Sequence edits to a minibinder against an HTH luxR-type domain-containing protein

The target was an HTH luxR-type domain-containing protein from Odoribacteraceae.

Target sequence: MPDELILFEKMQQGDTSALEYFFREYTDVLYYRAFGFVKDSSVSEDIVQEVFIRFWQLRKNLKITDSVVGYLCKAVDHRCQNYLEHLKVKHHYEESQRWEIMEEEVSEDEEELNIMRERLNVFVDSLPEKCREIFILACIEGLKYKEVGERLDVSVNTVKTQLKSAYSKLRAEFNEKDLEIIALLIFLGYM

Starting binder sequence: MSEEEKKIEKLKKRARRAAFILYLIQYPGVDDDEVSDEDIDKLIKKLESYLKKEIKKIKEEEE

Structure prediction before any mutation:
Amino acid sequence: MPDELILFEKMQQGDTSALEYFFREYTDVLYYRAFGFVKDSSVSEDIVQEVFIRFWQLRKNLKITDSVVGYLCKAVDHRCQNYLEHLKVKHHYEESQRWEIMEEEVSEDEEELNIMRERLNVFVDSLPEKCREIFILACIEGLKYKEVGERLDVSVNTVKTQLKSAYSKLRAEFNEKDLEIIALLIFLGYM
Amino acid sequence: MSEEEKKIEKLKKRARRAAFILYLIQYPGVDDDEVSDEDIDKLIKKLESYLKKEIKKIKEEEE
């Protein structure tokens, strides 16, 4: 298994094959991450492309000590947040020239939570059996990974792998707003 | 510690767990031990309004 930090060091030295490896391995993950934020495929593609261009341009000065994909994800998040903040400034200006923009409603919040609870239940039921068992124990019931492994007679690495699979399926089915509501459901204990 | 304080602390722990899970969902290549308290604190702000509402409910129950 290649050490990605060693491969990153090769990229810093100008090895374009190292950049190509990171591009192949992480483009889809970064795209789905950006899409969860901006909900626009063209903007998402532009953000991911810009992240890799900057990753290459700044490679000699970057200090990555723990996770290459973690760095790239944070870079995507920052660009998405900047994009959304520029949109909010533009929309706020337009709203100040128009009055009576809608306010959030308590009943709207409760209905949204109820709809999301149903969607989450359907999602959980759709998971492969082992993945579902691990997701419920770790995420819904809050057991530590070691406790989940002991209860299900699987390794901690198996628990982590199955959770990463469940998280990947969540990202594919739910956008970022929906994922925030799902986290809220877990917080409130509405499962 | 009072019953109210125990309920609030339990609620805060649940909020941190939910934010931790959201972080792992949003950052697919990051392992659990790579998640910093600062990263979680940023995500807890998204739950902050709901956390305040739930704390208020707990305080009203104690009246």
């Amino acid at each position: 298994m290649p050490d990605e930090l060693i491969l990153f060091e090769k990229m810093q030295q100008g090895d374009t094959s190292a950049l190509e490896y990171f591009f192949r391995e992480y483009t889809d993950v970064l795209y789905y991450r950006a899409f969860g934020f901006v909900k626009d495929s063209s903007v998402s593609e532009d953000i991911v492309q810009e992240v890799f261009i900057r990753f290459w341009q700044l490679r000699k000065n970057l200090k990555i000590t723990d996770s290459v994909v973690g760095y790239l994800c944070k870079a995507v998040d920052h660009r998405c947040q900047n994009y959304l903040e520029h949109l909010k400034v533009k929309h706020h200006y337009e709203e100040s020239q128009r009055w009576e923009i809608m306010e959030e409603e308590v009943s709207e919040d409760e209905e949204e939570l109820n709809i999301m609870r149903e969607r989450l239940n359907v999602f959980v039921d759709s998971l492969p059996e082992k993945c579902r068992e691990i997701f419920i124990l770790a995420c819904i019931e809050g057991l530590k990974y070691k406790e989940v492994g002991e209860r299900l007679d699987v390794s901690v690495n198996t628990v982590k792998t199955q959770l990463k699979s469940a998280y990947s399926k969540l990202r594919a089915e739910f956008n970022e707003k929906d994922l925030e509501i799902i986290a809220l459901l877990i917080f409130l204990g509405y499962m | 510690m009072s019953e109210e304080e125990k309920k609030i602390e339990k609620l805060k722990k649940r909020a941190r767990r939910a934010a931790f899970i959201l972080y792992l969902i949003q950052y697919p290549g990051v392992d659990d031990d790579e998640v910093s308290d600062e990263d979680i604190d940023k995500l807890i702000k998204k739950l902050e309004s709901y956390l305040k509402k739930e704390i208020k409910k707990i305080k009203e129950e104690e009246e």

All structures were predicted, and every outcome was computed from their interfaces rather than measured.

Trial 1 combined Arg17Asn, Ile25Trp and Asp32Val, and the modelled interaction became weaker. In the binder's first helix, Arg17 had hydrogen-bonded to the backbone of target Cys139, and Ile25 had nestled among target Tyr167, Leu170, Arg171 and Leu179. Loop residue Asp32 had hydrogen-bonded to target Tyr145. The variant could not be placed reliably, so no single edit could be blamed, and the starting design remained the incumbent.

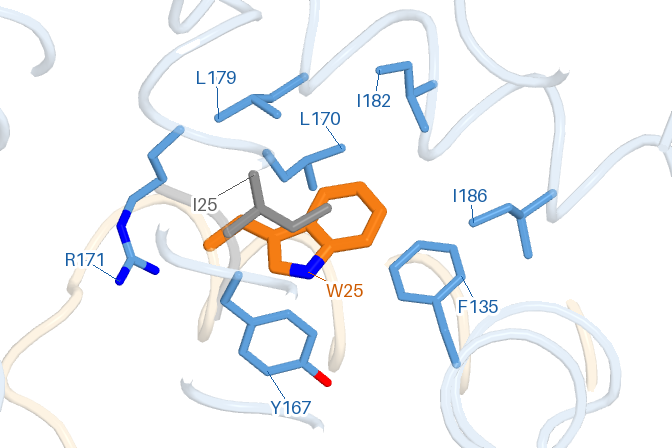
Ile25Trp near target Tyr167, Leu170, Arg171 and Leu179, with the old side chain gray, the new one orange and target residues blue. These views use one predicted model apiece and draw its polar contacts as dashes; a bond that most other predictions lack is treated as absent in the text.

Arg17His alone, in trial 2, strengthened the modelled interaction and was carried forward. Histidine preserved arginine's hydrogen bond to the target Cys139 backbone and its contact with Gly142, while also packing against Cys139. A compact ring may fit this surface more closely than a long, flexible chain. The binder also moved: its Tyr50 gained a hydrogen bond to target Asp109, while its Asp31 and Asp32 lost their polar links to target Lys164 and Tyr145.

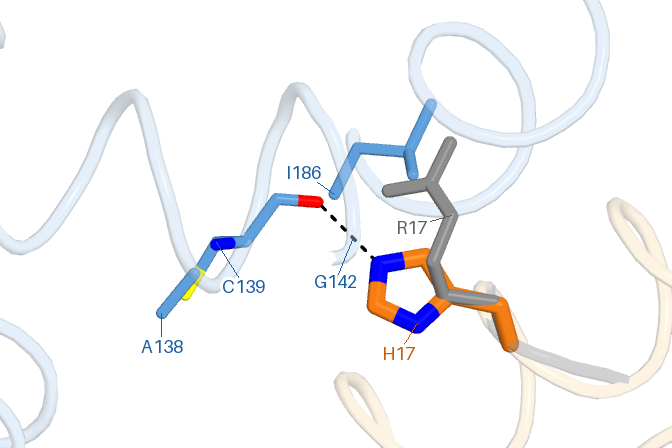
Arg17His beside target Ala138, Cys139 and Gly142, with the old binder laid onto the new pose.

Trial 3 introduced Ala15Glu, Ile25Phe and Glu34Lys, which left the modelled interaction much weaker and the pose uncertain. Binder Ala15 had rested on target Phe187, Ile25 had met target Tyr167, Leu170 and Leu179, and Glu34 had lacked a consistent partner. A charge against Phe187 or a bulky ring at position 25 could each have been responsible. None of the edits was kept.

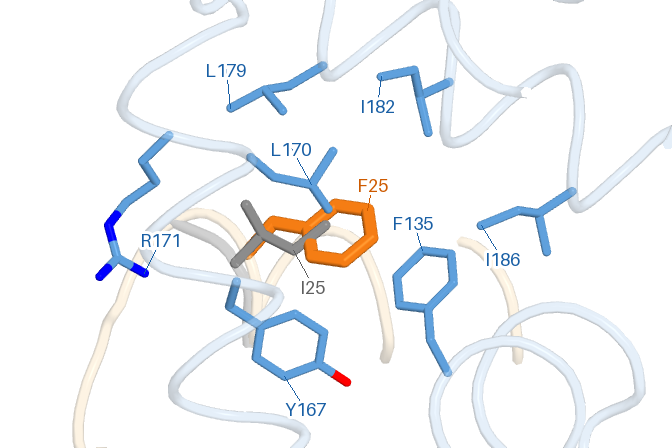
Ile25Phe laid onto the earlier pose, near target Tyr167, Leu170 and Leu179.

With Leu11Val, Leu47Tyr and Glu62Pro in trial 4, the modelled interaction grew stronger, and all three entered the incumbent. Binder Val11 touched target Phe187 as leucine had, and position 62 remained away from the interface. In the second helix, Tyr47 retained leucine's contact with target Leu184, reached Phe187 and hydrogen-bonded to the Glu180 backbone. Tyrosine's pairing of a ring with a hydroxyl offered a plausible explanation, although the edit was not isolated. The pose shifted too, restoring the polar links of binder Asp31 and Asp32 but breaking a salt bridge from binder Lys46 to target Glu176.

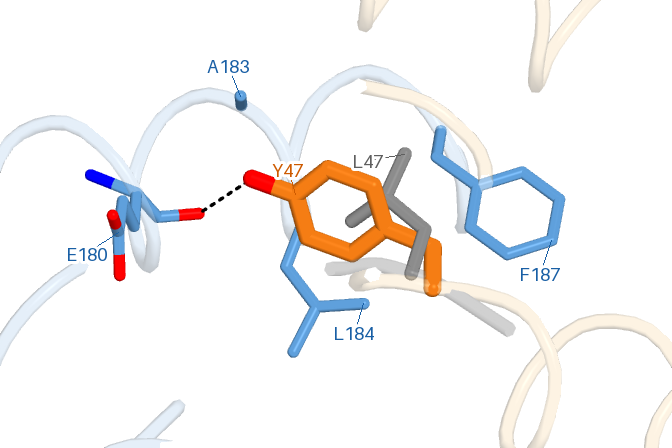
Leu47Tyr beside target Glu180, Leu184 and Phe187.

Trial 5 tested Lys13Glu, and the modelled interaction was essentially unchanged. Neither side chain at this first-helix position made lasting contact with the target, which probably explains why reversing the charge mattered so little. The incumbent kept Lys13.

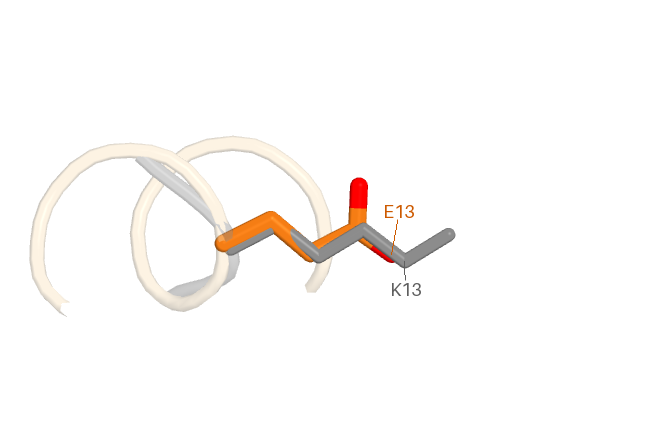
Lys13Glu, with the old binder laid onto the new pose and no target residue near enough to draw.

In trial 6, Ala18Ile weakened the modelled interaction greatly and was discarded. Binder Ala18 had lain against target Ile186 and Phe187, whereas the isoleucine variant had no dependable pose. The chemistry stayed hydrophobic, so size was the likely difficulty: the helix seemed to approach the target too closely here to accommodate a large branched side chain.

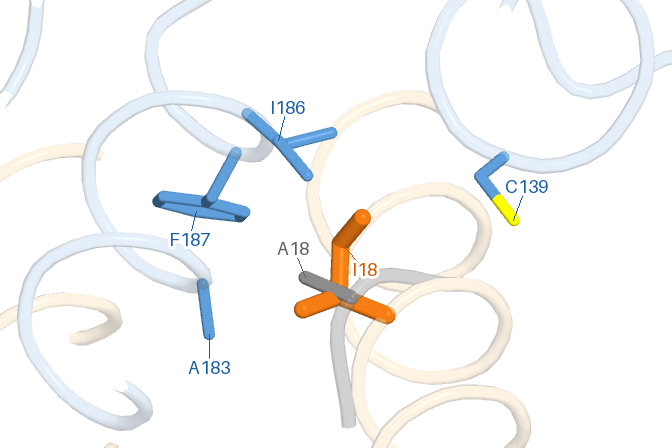
Ala18Ile among target Cys139, Ala183, Ile186 and Phe187.

Leu24Arg, Pro28Ile and Tyr50Phe together made the modelled interaction far weaker in trial 7. Binder Leu24 had contacted target Tyr167, loop residue Pro28 had leaned on target Arg171, and Tyr50 had covered target Leu184 and Phe187. The edits added a charge at a hydrophobic contact, loosened a loop and removed a hydroxyl. Without a trustworthy pose their effects could not be separated, and the incumbent stood.

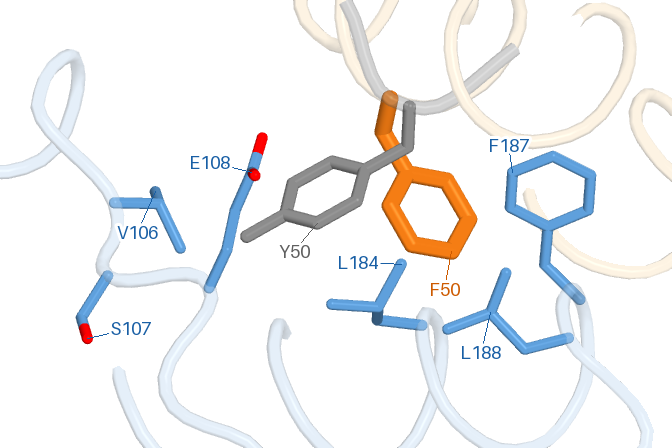
Tyr50Phe laid onto the earlier pose, near target Val106, Glu108, Leu184 and Phe187.

Trial 8 made the single edit Leu24Phe, and the modelled interaction again weakened sharply, so leucine was retained. The contact between binder Leu24 and target Tyr167 gave way to an unresolved placement of the whole binder. Although aromatic rings often pack well together, this site apparently depended on leucine's shape as well as its hydrophobicity.

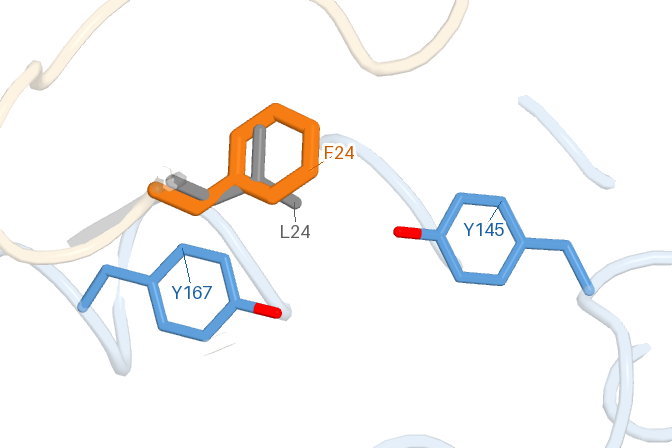
Leu24Phe laid onto the earlier pose, beside target Tyr145 and Tyr167.

His17Tyr, in trial 9, produced a much weaker modelled interaction and was not adopted. Binder His17 had hydrogen-bonded to the backbones of target Ala138 and Cys139. Tyrosine still packed in this region and kept the bond to Ala138, but lost that to Cys139, while binder Tyr47 lost its bond to the target Glu180 backbone. The longer ring may have placed its polar group less well, though these changes only partly explained so large a decline.

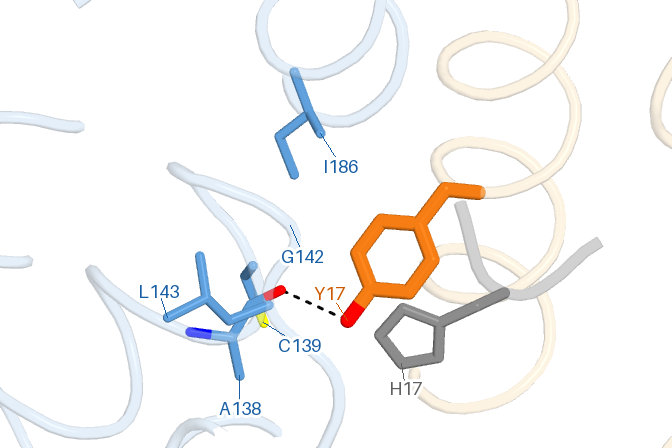
His17Tyr beside target Ala138, Cys139 and Gly142.

Trial 10 brought in Val11Asp, which weakened the modelled interaction severely and left no credible pose. Both leucine and valine at this binder position had packed against target Phe187. Aspartate is costly to strip of water and gains little against the face of an aromatic ring, so this contact probably required a nonpolar residue. Val11 stayed.

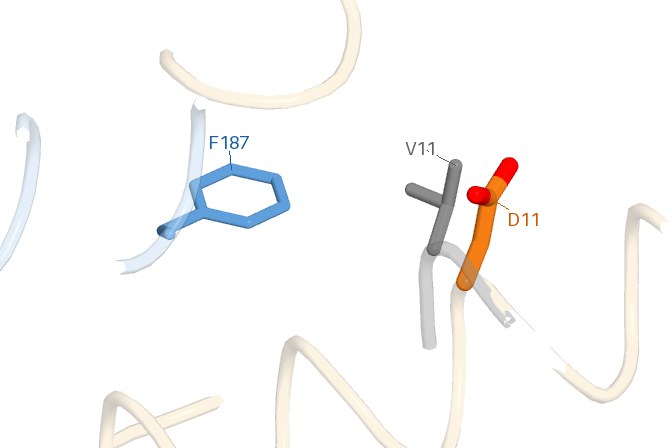
Val11Asp laid onto the earlier pose, next to target Phe187.

Under Ala18Val, Ile25Leu and Tyr47Phe, in trial 11, the modelled interaction got weaker, and the incumbent was unchanged. In a shifted pose, binder Val18 added contact with target Ala183. Leu25 kept the backbone hydrogen bond to target Arg171 but no longer packed against that residue. Phe47, having no hydroxyl, lost the bond to the target Glu180 backbone and exchanged contact with Phe187 for Ala183. New contacts elsewhere, including a hydrogen bond from binder Arg14 to the target Ile140 backbone, apparently did not compensate.

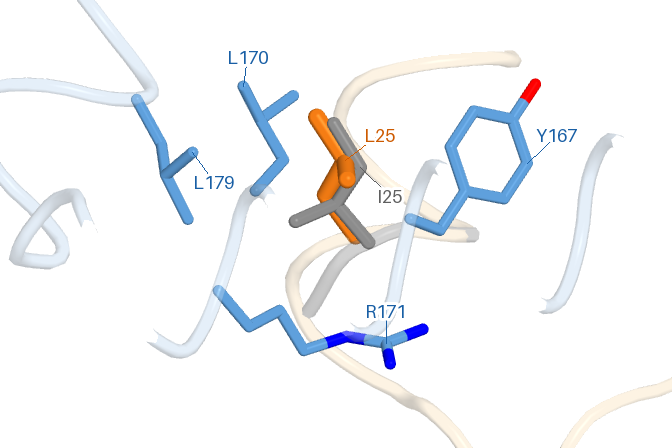
Ile25Leu among target Tyr167, Leu170, Arg171 and Leu179, with the old binder laid onto the new pose.

Trial 12 joined Arg14Asp, Ala15Arg and Ala18Ile, and the modelled interaction was far weaker, with no reliable pose. Binder Arg14 had hydrogen-bonded to the backbones of target Ile186 and Phe187, a role poorly suited to a short acidic residue, and both alanines had touched Phe187. Since Ala18Ile had been damaging by itself, the result said little about the other two edits. All were dropped.

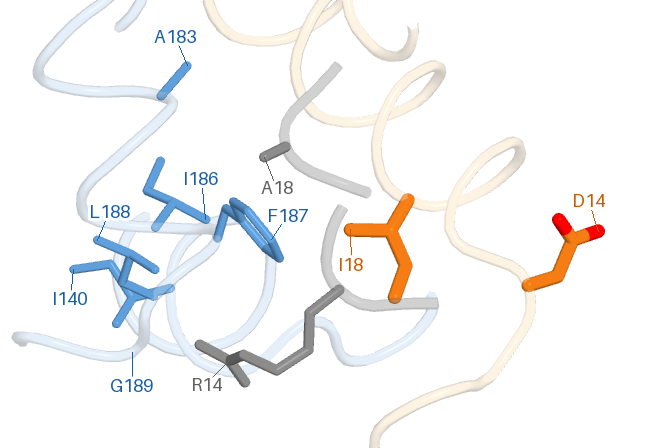
Ala18Ile and Arg14Asp laid onto the earlier pose, near target Ala183, Ile186, Phe187 and Leu188.

Ile21Met, Asp31Lys and Glu54Asp followed in trial 13, giving a greatly weakened modelled interaction and an ill-defined complex. Binder Ile21 had spanned target Cys139 and Tyr167, Asp31 had formed a salt bridge with target Lys164, and Glu54 had touched target Leu188. Lysine at position 31 might repel Lys164, but that bridge had been dispensable in trial 2, so altered packing could equally have contributed. The incumbent was retained.

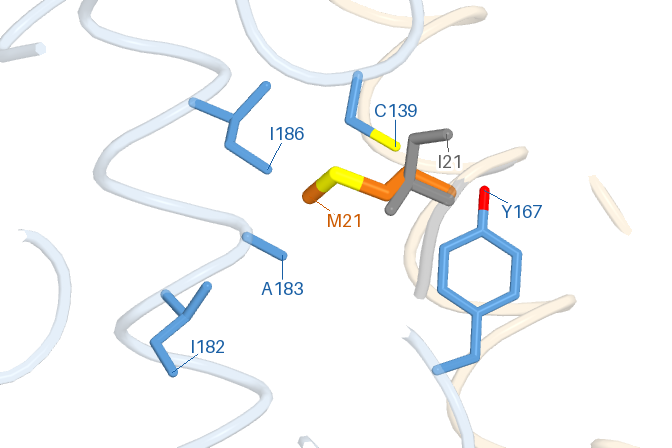
Ile21Met laid onto the earlier pose, near target Cys139, Tyr167 and Ile186.

In trial 14, His17Arg, Leu24Ser and Asp31Glu also made the modelled interaction much weaker and were set aside. The binder's contacts with target Ala138 and Cys139 through His17, Tyr167 through Leu24 and Lys164 through Asp31 could no longer be traced with confidence. Arg17 had supported a pose in the starting design and Glu31 conserved the charge, making the small, polar Ser24 a reasonable but unproven suspect.

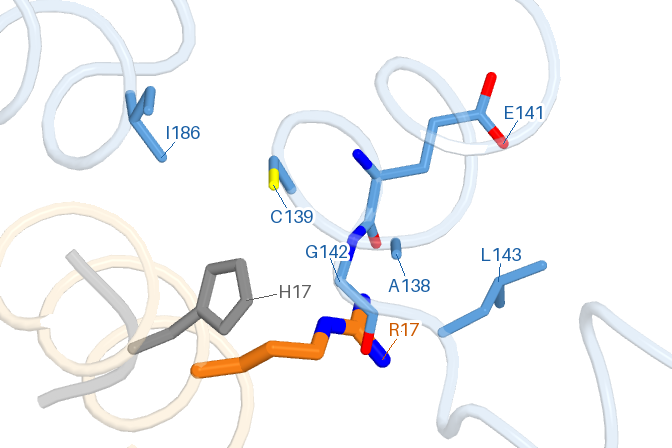
His17Arg laid onto the earlier pose, beside target Ala138, Cys139 and Gly142.

Trial 15 tested Ala15Leu, which made the modelled interaction much stronger and was carried forward. Like alanine, binder Leu15 packed against target Phe187, but its larger nonpolar surface probably covered the ring more fully. The pose shifted, and the second helix formed new contacts with a target loop: binder Lys46 made a backbone-to-backbone hydrogen bond with Val106, Tyr47 packed on Val106, and Ser49 made a backbone hydrogen bond to Glu105. These gains may have outweighed the loss of the Asp31 salt bridge and of Tyr47's contact with Phe187.

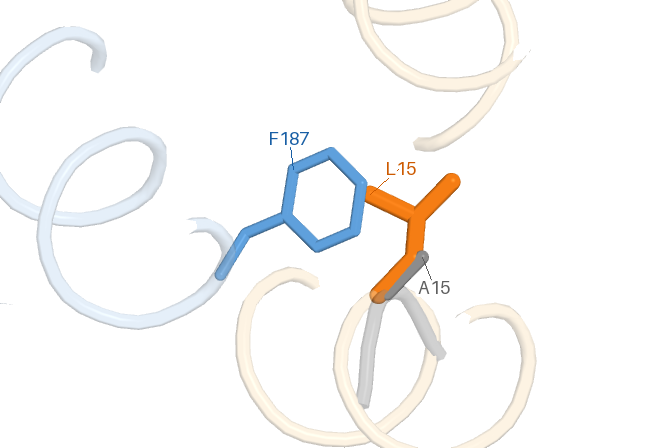
Ala15Leu against target Phe187, with the old binder laid onto the new pose.

Ala18Val, Leu24Ala and Asp39Pro, in trial 16, left the modelled interaction far weaker and were not kept. Binder Val18 met the same target residues as alanine, Ala24 still touched target Tyr167 with a smaller side chain, and Pro39 lost aspartate's marginal contact with target Lys74. As the pose moved, binder Ile21, Leu22 and Pro28 ceased packing against target Tyr167, Glu180 and Arg171, respectively. Crowding at position 18, thinner packing at 24 or proline's effect on the second helix could each have contributed.

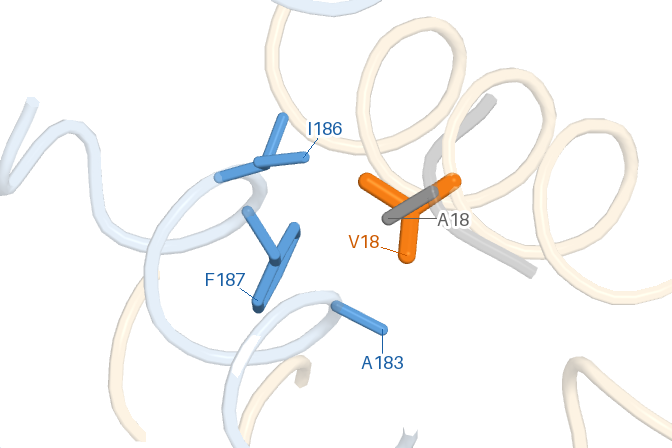
Ala18Val beside target Ala183, Ile186 and Phe187.

The best design overall came from trial 15 and carried Leu11Val, Ala15Leu, Arg17His, Leu47Tyr and Glu62Pro. Its interface was predicted with confidence, and its modelled interaction was far stronger than that of the starting design.

Final binder sequence: MSEEEKKIEKVKKRLRHAAFILYLIQYPGVDDDEVSDEDIDKLIKKYESYLKKEIKKIKEEPE

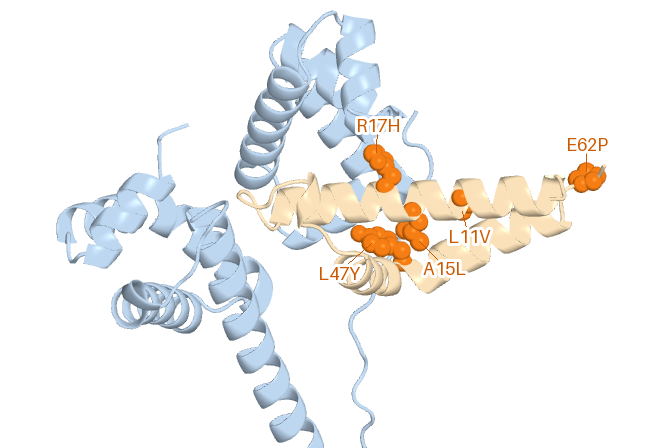
The whole final complex, with the target pale blue, the binder pale orange and side chains that differ from the start shown as orange spheres.

The predictions favored a binder that surrounded target Phe187 with nonpolar side chains: valine or leucine at position 11, leucine at 15, a small alanine at 18, and Leu51 from the second helix. Further along the first helix, Ile21, Leu22, Leu24 and Ile25 supplied aliphatic packing across the patch containing target Tyr167, Leu170 and Leu179. Histidine was the preferred residue at position 17, where it bonded to the backbones of target Ala138 and Cys139, while binder Arg14 bonded to that of Phe187.

In the second helix, the favored design used Tyr47 and Tyr50 to combine packing on target Val106 and Leu184 with hydrogen bonds to the target backbone. Binder Tyr27 extended the interface to target Arg33, Cys73, Lys74 and Asp77, though that position was never varied. The predictions argued most directly against aspartate at 11, tyrosine at 17, isoleucine at 18 and phenylalanine at 24. Charges at 15 and aromatic rings at 25 fared poorly too, but were seen only alongside other edits.